# Designing a nanobody against Rothia acetone carboxylase

The target is acetone carboxylase from Rothia, possibly a single domain of it.

Target sequence: MGSLAGSSSPSLDICSRKGCHNEATYQILWNNPKVHTPERRKIWLACHEHVQWLENYLRERELWKQTLPFPQKS

Starting nanobody, numbered sequentially along the chain: EVQLVESGGRLVRTGGSLRLSCAASGFTSSIDDMGWFRQAPGKEREVVAAIIIGSGTTWHADFVKGRFTISRDNAKNTVYLQMNSLKPEDTAVYYCAADDNGRAPDYEVYWGQGTQVTVSS

In silico complex, binder last:
């Protein structure tokens, strides 16, 4: 968690559900084949409370590819 | 109102060149990806080229590699498709598409109306 980037707008790594400001603990990788190449991955960050909701949203639309821990793996 | 407007499609002879434009307007959030797609009669729509607007990273389908080049003009919110060495097989309606950086459920994909490219013998 540590320090926030000190700008006037939020630069927190927060959940991608509209209206949610929880700290993200997952990253959801997804692809929309209508506009993306197969190699493209978009990322939605998710908090523990909403990770399943965001996954279901993407799975229902056949967009989901992978869910990983956030912030990182290296 | 979000709009994507394609232009530049026309009749051209085999071996010729053509430049398509796609101008984006009305976006309240940042455009993330843009791409060119094409659909010939009786065939499925297929991706031709794509670009990630923020990074400039491009991708081109194998069937157009070396002949078509996607590019962008950030000042005009416009992407281009330079089409060289055109073949009759390239005849199709060419569509521009874009998506935004919307959060769920506000993520959206937008399509233009298409521009006809016809390549004659």
């Amino acid at each position: 968690m540590g320090s926030l980037a000190g700008s006037s707008s939020p630069s927190l790594d927060i959940c991608s559900r509209k209206g949610c400001h929880n700290e993200a603990t997952y990253q959801i990788l997804w692809n929309n084949p209508k506009v993306h190449t197969p190699e493209r991955r978009k990322i939605w960050l998710a908090c523990h409370e909403h990770v399943q909701w965001l996954e279901n949203y993407l799975r229902e639309r056949e967009l989901w590819k992978q869910t990983l821990p956030f912030p990182q793996k290296s | 109102e979000v709009q994507l407007v394609e232009s530049g499609g026309r009749l051209v002879r085999t071996g010729g060149s053509l430049r398509l434009s796609c101008a984006a307007s009305g976006f309240t959030s940042s455009i993330d990806d843009m791409g060119w797609f094409r659909q010939a009669p009786g065939k499925e729509r297929e991706v031709v080229a794509a670009i990630i607007i923020g990074s400039g990273t491009t991708w081109h389908a194998d069937f157009v590699k070396g002949r078509f080049t996607i590019s962008r003009d950030n000042a005009k919110n416009t992407v281009y498709l330079q089409m060289n060495s055109l073949k009759p097989e390239d005849t199709a309606v060419y569509y521009c598409a874009a998506d935004d950086n919307g959060r769920a459920p506000d993520y959206e994909v937008y399509w233009g109306q298409g521009t006809q490219v016809t390549v004659s013998s």

Every structure and effect described here comes from computational prediction rather than measurement.

## Step 1

Problem: With aspartate in place of Ile52 and phenylalanine in place of Tyr107, does the binder gain or lose predicted affinity?

Solution: It loses a great deal. In the parent sequence, here the starting nanobody, Ile52 in CDR2 rests against the target's Arg40, while Tyr107 in CDR3 lies against target Trp30 and Trp44 and hydrogen-bonds to Asn32. The variant cannot be placed reliably on the target, so neither replacement can be singled out. Both are dropped.

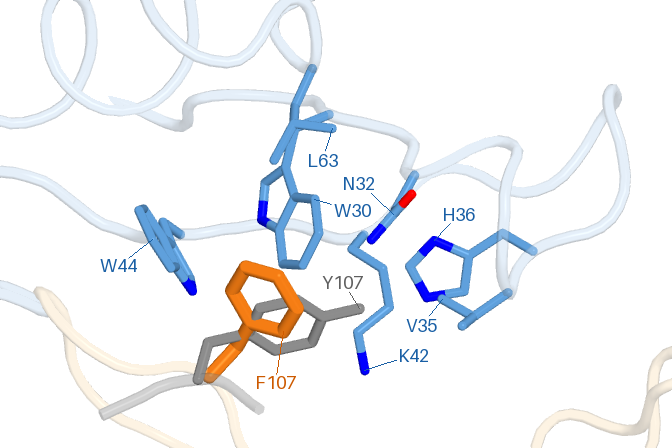
Phenylalanine (orange) in place of Tyr107 (gray), with target residues including Trp30, Asn32 and Trp44 in blue. Throughout, dashed lines are the polar contacts of just the one model drawn; the discussion ignores those that don't recur across predictions.

## Step 2

Problem: Is the nanobody predicted to bind better with lysine in place of Trp59?

Solution: No, about the same. This CDR2 position touches the target's Thr37 either way, and lysine adds packing and a salt bridge with target Glu39. The new charge pair may only compensate for giving up the large ring. The parent sequence stands.

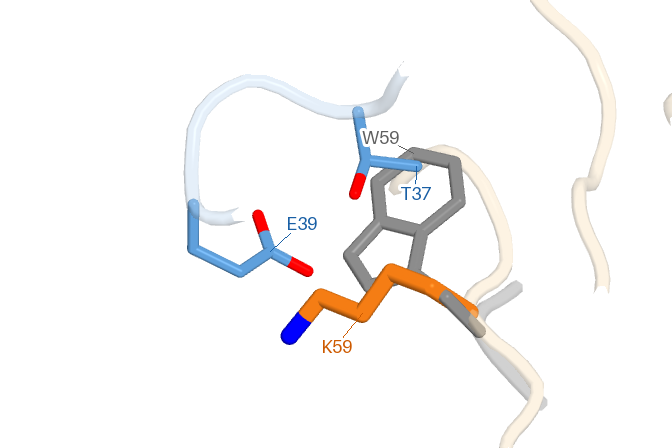
Lysine in place of Trp59, beside target Thr37 and Glu39.

## Step 3

Problem: Does tryptophan in place of Ala97 help or hurt modelled binding?

Solution: Neither. At the base of CDR3, alanine only grazes the target's Val35, whereas tryptophan presses against Val35 and His36. However, the binder's Phe37 loses contact with target Lys34 and Val35, and its Asp100 loses a backbone hydrogen bond to target Lys42. The changes appear to cancel, and alanine stays.

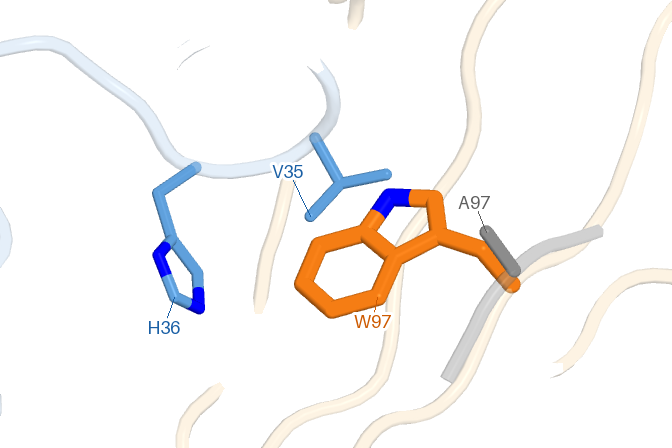
Tryptophan in place of Ala97, beside target Val35 and His36.

## Step 4

Problem: What is the verdict on glutamate in place of Asp99 with valine in place of Tyr107?

Solution: Unfavorable: predicted binding is weaker. In CDR3, Glu99 keeps aspartate's hydrogen bond to target His36 and salt bridge with Lys42. Val107 still meets target Trp30 and Trp44 but lacks a hydroxyl for Asn32. The binder's Asp33, Asp100 and Gly102 also lose hydrogen bonds. Either replacement could be responsible, and neither is kept.

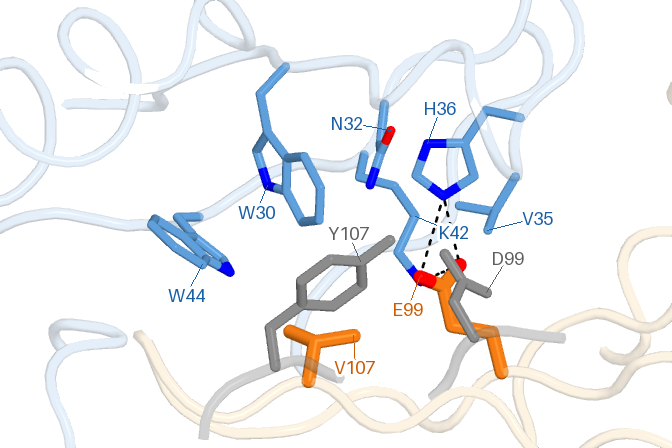
Glutamate in place of Asp99 and valine in place of Tyr107, near target Trp30, Asn32, His36, Lys42 and Trp44.

## Step 5

Problem: With tyrosine in place of Asp99 and glutamate in place of Asp106, does the variant retain less predicted affinity than the parent sequence?

Solution: Yes, far less. Both CDR3 aspartates pair with target lysines, Asp99 with Lys42 and Asp106 with Lys18. Tyrosine removes a charge and adds bulk, while glutamate moves a charge outward. With no trustworthy structure for the variant, the cause remains open. Both aspartates stay.

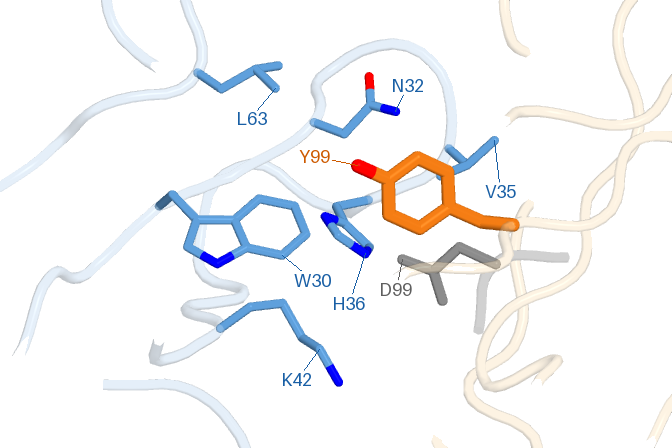
Tyrosine in place of Asp99, near target Val35, His36 and Lys42.

## Step 6

Problem: Gain, loss or no change from histidine in place of Arg103?

Solution: No real change in computed affinity. This CDR3 arginine touches the target's Ser16 and hydrogen-bonds to the backbone of Cys15, Arg17 and Cys20. Histidine gives up those bonds and lies along target Ser16, Arg17 and Lys18, suggesting that packing can substitute for them. It is not adopted.

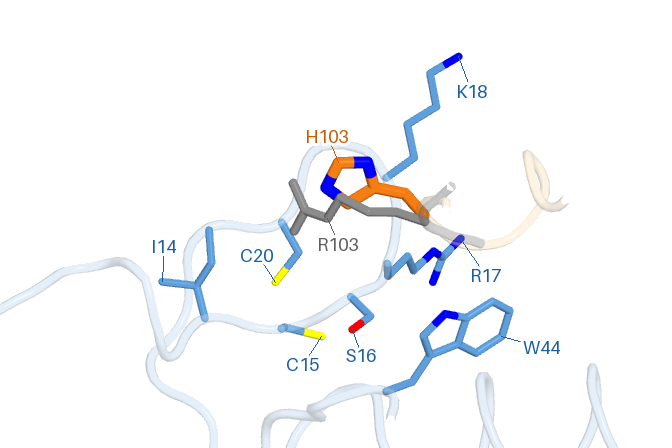
Histidine in place of Arg103, near target Cys15, Ser16, Arg17, Lys18 and Cys20.

## Step 7

Problem: Does the variant with tyrosine in place of Val109 gain or lose affinity?

Solution: It is predicted to gain. Valine, late in CDR3, reaches only the target's Val35. Tyrosine covers Lys34 as well, and the binder's Ala97 now settles against target Val35. The broader ring probably buries more of this loop, since lysine's hydrocarbon stem also offers a packing surface. Tyr109 joins the parent sequence.

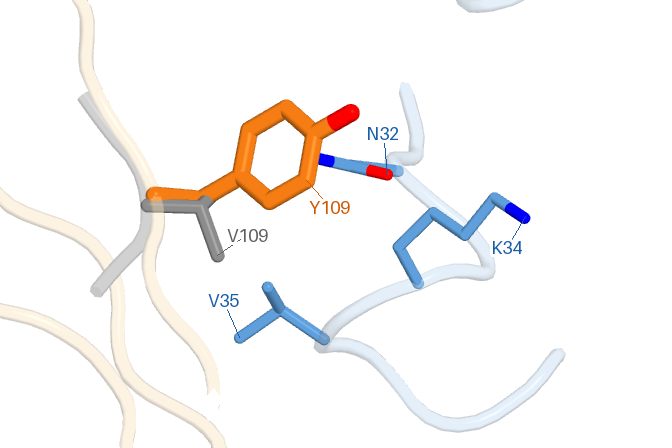
Tyrosine in place of Val109, beside target Asn32, Lys34 and Val35.

## Step 8

Problem: Is binding expected to improve with glutamine in place of the binder's Asp32?

Solution: No, it stays about the same. This CDR1 aspartate forms salt bridges with the target's Arg40 and Lys42. Neutral glutamine instead leans on Lys42 and hydrogen-bonds to it, so a charge seems dispensable here. The parent sequence is unchanged.

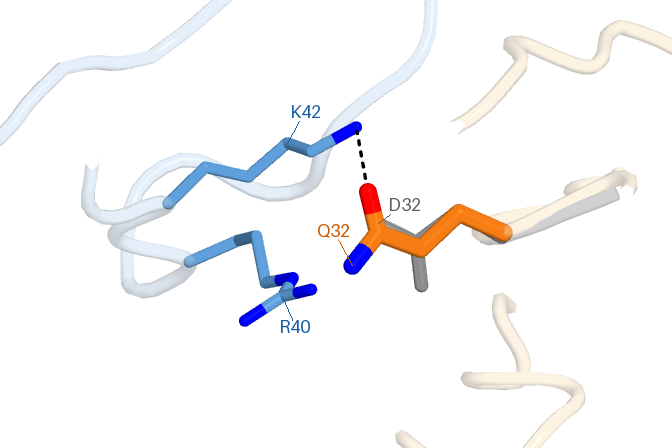
Glutamine in place of Asp32, beside target Arg40 and Lys42.

## Step 9

Problem: Do glutamate in place of Asp33 and tyrosine in place of Ala50 help or hurt?

Solution: Together they hurt predicted binding. In CDR1, Glu33 keeps the salt bridges with target Arg40 and Lys42 but loses aspartate's hold on His36. In CDR2, Ala50 merely brushes target Thr37, whereas tyrosine reaches Arg40. The binder shifts, and its Asp32 and Ile52 lose contact with that arginine. The combined bulk may crowd this region, and both replacements are discarded.

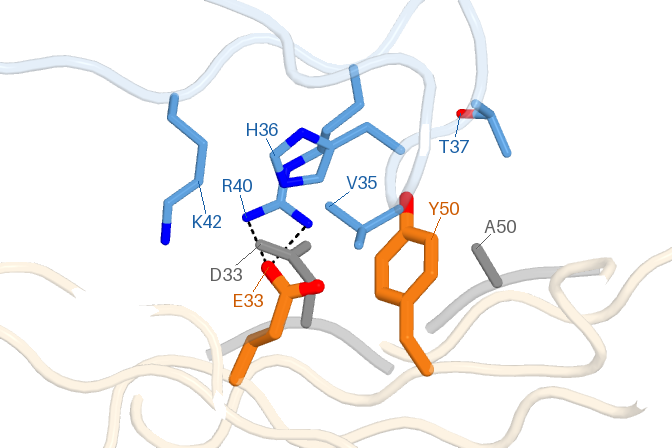
Glutamate in place of Asp33 and tyrosine in place of Ala50, near target His36, Thr37, Arg40 and Lys42.

## Step 10

Problem: What is the verdict on leucine in place of Ala97 with phenylalanine in place of Tyr107?

Solution: Very unfavorable: modelled binding is much weaker. Leucine touches target Val35 as alanine does. Phe107 keeps target Trp30 and Trp44 and adds Tyr57, but loses the hydrogen bond to Asn32, which the binder's Tyr109 picks up. The binder's Asp33 also parts from target His36. The missing hydroxyl may matter, though leucine's bulk could too. Neither replacement is kept.

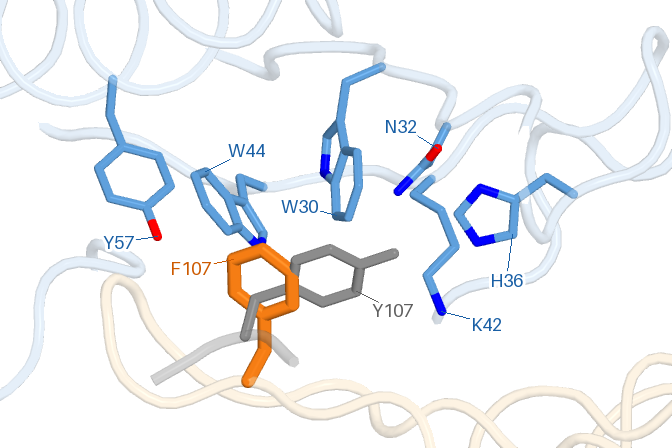
Phenylalanine in place of Tyr107, near target Trp30, Asn32, Trp44 and Tyr57.

## Step 11

Problem: With serine in place of Asp32 and lysine in place of Trp59, does the binder retain less predicted affinity than the parent sequence?

Solution: No, it holds more. Ser32 trades salt bridges with target Arg40 and Lys42 for a hydrogen bond to Lys42. Lys59 touches target Thr37 and Glu39, as tryptophan does in this parent, but lacks its hydrogen bond to Glu39 and forms no salt bridge this time.

The binder's Pro105 gains contact with target Trp53, yet its Asp33 loses polar links to target His36 and Lys42, so the contacts do not readily explain the improvement. Lys59 alone is neutral in the earlier parent and Ser32 has no separate test, so the credit goes to the pair. Both carry forward.

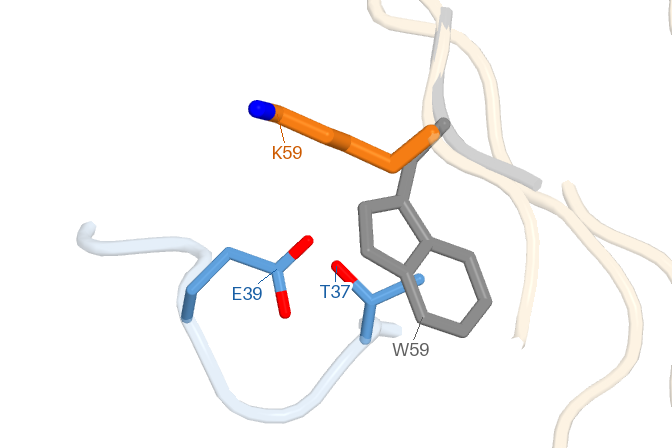
Lysine in place of Trp59, with target Thr37 and Glu39.

## Step 12

Problem: Gain, loss or no change from isoleucine in place of Asp99?

Solution: A large predicted loss. Aspartate touches the target's Val35, hydrogen-bonds to His36 and pairs with Lys42. The variant yields no dependable bound arrangement, but isoleucine's nonpolar side chain can supply neither polar interaction, which is the likely cause. Asp99 stays.

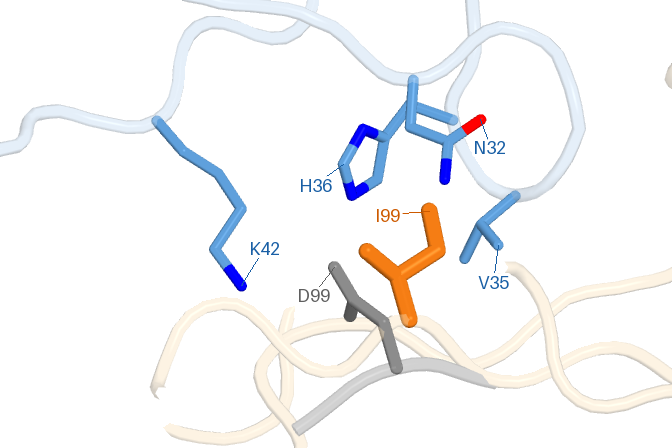
Isoleucine in place of Asp99, overlaid on the parent's pose near target Asn32, Val35, His36 and Lys42.

## Step 13

Problem: Does the binder gain or lose affinity with valine in place of Pro105?

Solution: It is predicted to lose heavily. Proline in CDR3 sits against the target's Trp53, while valine makes only glancing contact with Tyr57. The neighboring binder residues Arg103, Ala104 and Asp106 also lose contacts with target Arg17 or Lys18. Proline's rigid ring plausibly holds this stretch in shape, and it remains.

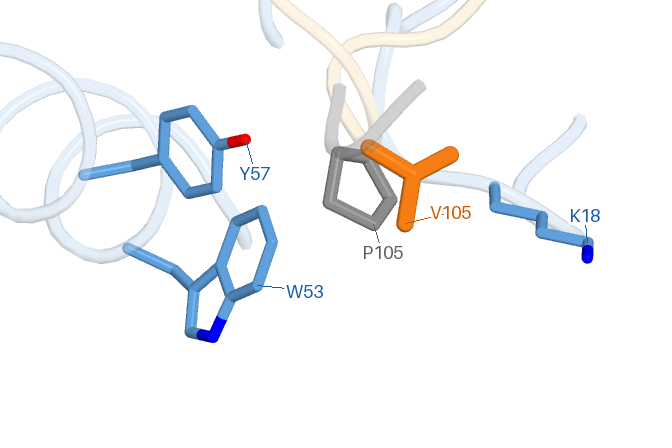
Valine in place of Pro105, near target Lys18, Trp53 and Tyr57.

## Step 14

Problem: Is the nanobody predicted to bind better with isoleucine in place of Arg103?

Solution: Yes, better. Isoleucine keeps the contact with target Ser16 and gives up arginine's hydrogen bonds to the target backbone. The binder's Ala104 now reaches target Tyr57 and its Trp111 hydrogen-bonds to the backbone of target Lys34, though its Pro105 leaves target Trp53. Histidine sheds the same bonds without benefit, so isoleucine's branched, nonpolar shape may help CDR3 settle. Ile103 enters the parent sequence.

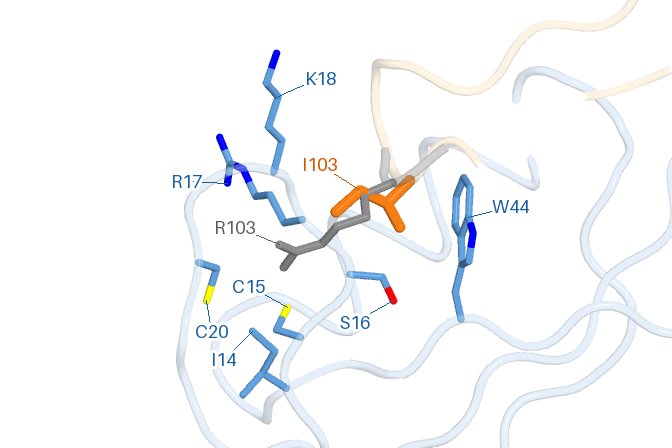
Isoleucine in place of Arg103, near target Cys15, Ser16, Arg17 and Cys20.

## Step 15

Problem: Does tryptophan in place of Ala104 help or hurt computed affinity?

Solution: It hurts. This CDR3 alanine nestles against target Trp44, Trp53 and Tyr57, with backbone hydrogen bonds to Ser16 and Lys18. Tryptophan keeps all these and adds target Arg17 and Leu54. However, binder Asp106 and Tyr107 lose their packing against target Lys18 and Trp44, respectively, suggesting that the large ring displaces its neighbors. Alanine stays.

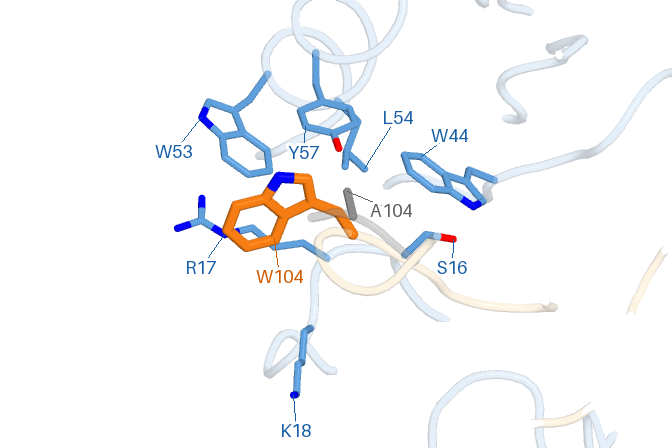
Tryptophan in place of Ala104, near target Arg17, Trp44, Trp53, Leu54 and Tyr57.

## Step 16

Problem: What is the verdict on asparagine in place of Asp100?

Solution: Indifferent: no real change in predicted binding. Either residue at this CDR3 position makes a backbone hydrogen bond to the target's Lys42, which probably explains why the side chain's charge matters little. Asp100 is retained.

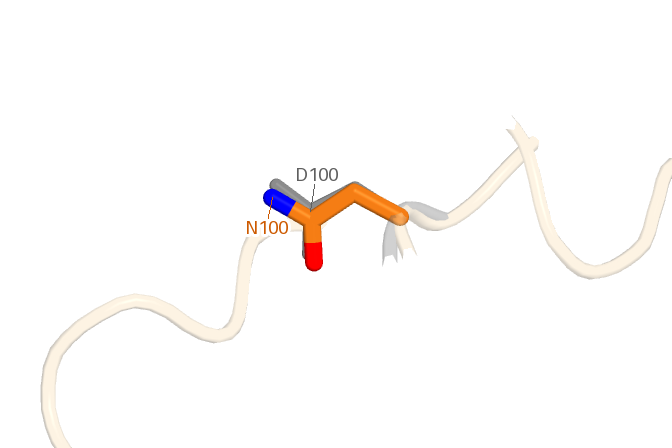
Asparagine in place of the binder's Asp100.

## The resulting design

The best design comes from step 14 and carries Ser32, Lys59, Ile103 and Tyr109. It is predicted to bind far better than the starting nanobody, with a confidently modelled interface.

Final sequence: EVQLVESGGRLVRTGGSLRLSCAASGFTSSISDMGWFRQAPGKEREVVAAIIIGSGTTKHADFVKGRFTISRDNAKNTVYLQMNSLKPEDTAVYYCAADDNGIAPDYEYYWGQGTQVTVSS

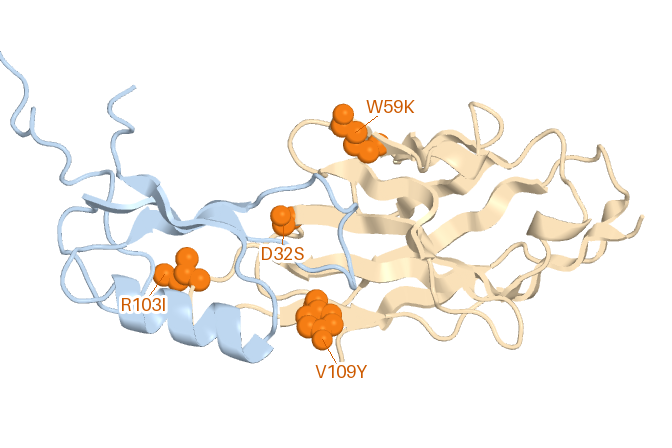
The final complex, with the target pale blue, the binder pale orange and the side chains that differ from the start as orange spheres.

## What this target wants from a binder

The predictions favor a CDR3 that combines acidic anchors with a close fit. Binder Asp99 serves the target's His36 and Lys42, while binder Asp106 and, from CDR1, Asp33 pair with target Lys18 and Arg40, respectively. Near the target's aromatic residues, the favored binder side chains are a small Ala104, a rigid Pro105 and Tyr107, although the evidence for positions 33, 106 and 107 comes only from paired replacements.

Around this core, the predictions favor tyrosine at binder position 109 over target Lys34 and Val35, isoleucine at 103 beside target Ser16, and the binder's Ser32 together with Lys59. Charge appears optional at binder positions 32 and 100. The changes to avoid are removing the acid at 99, giving up the proline at 105, putting a bulky ring at 104 and enlarging 33 and 50 together. Extra contacts alone do not ensure better predicted binding, particularly when they cost neighboring residues theirs.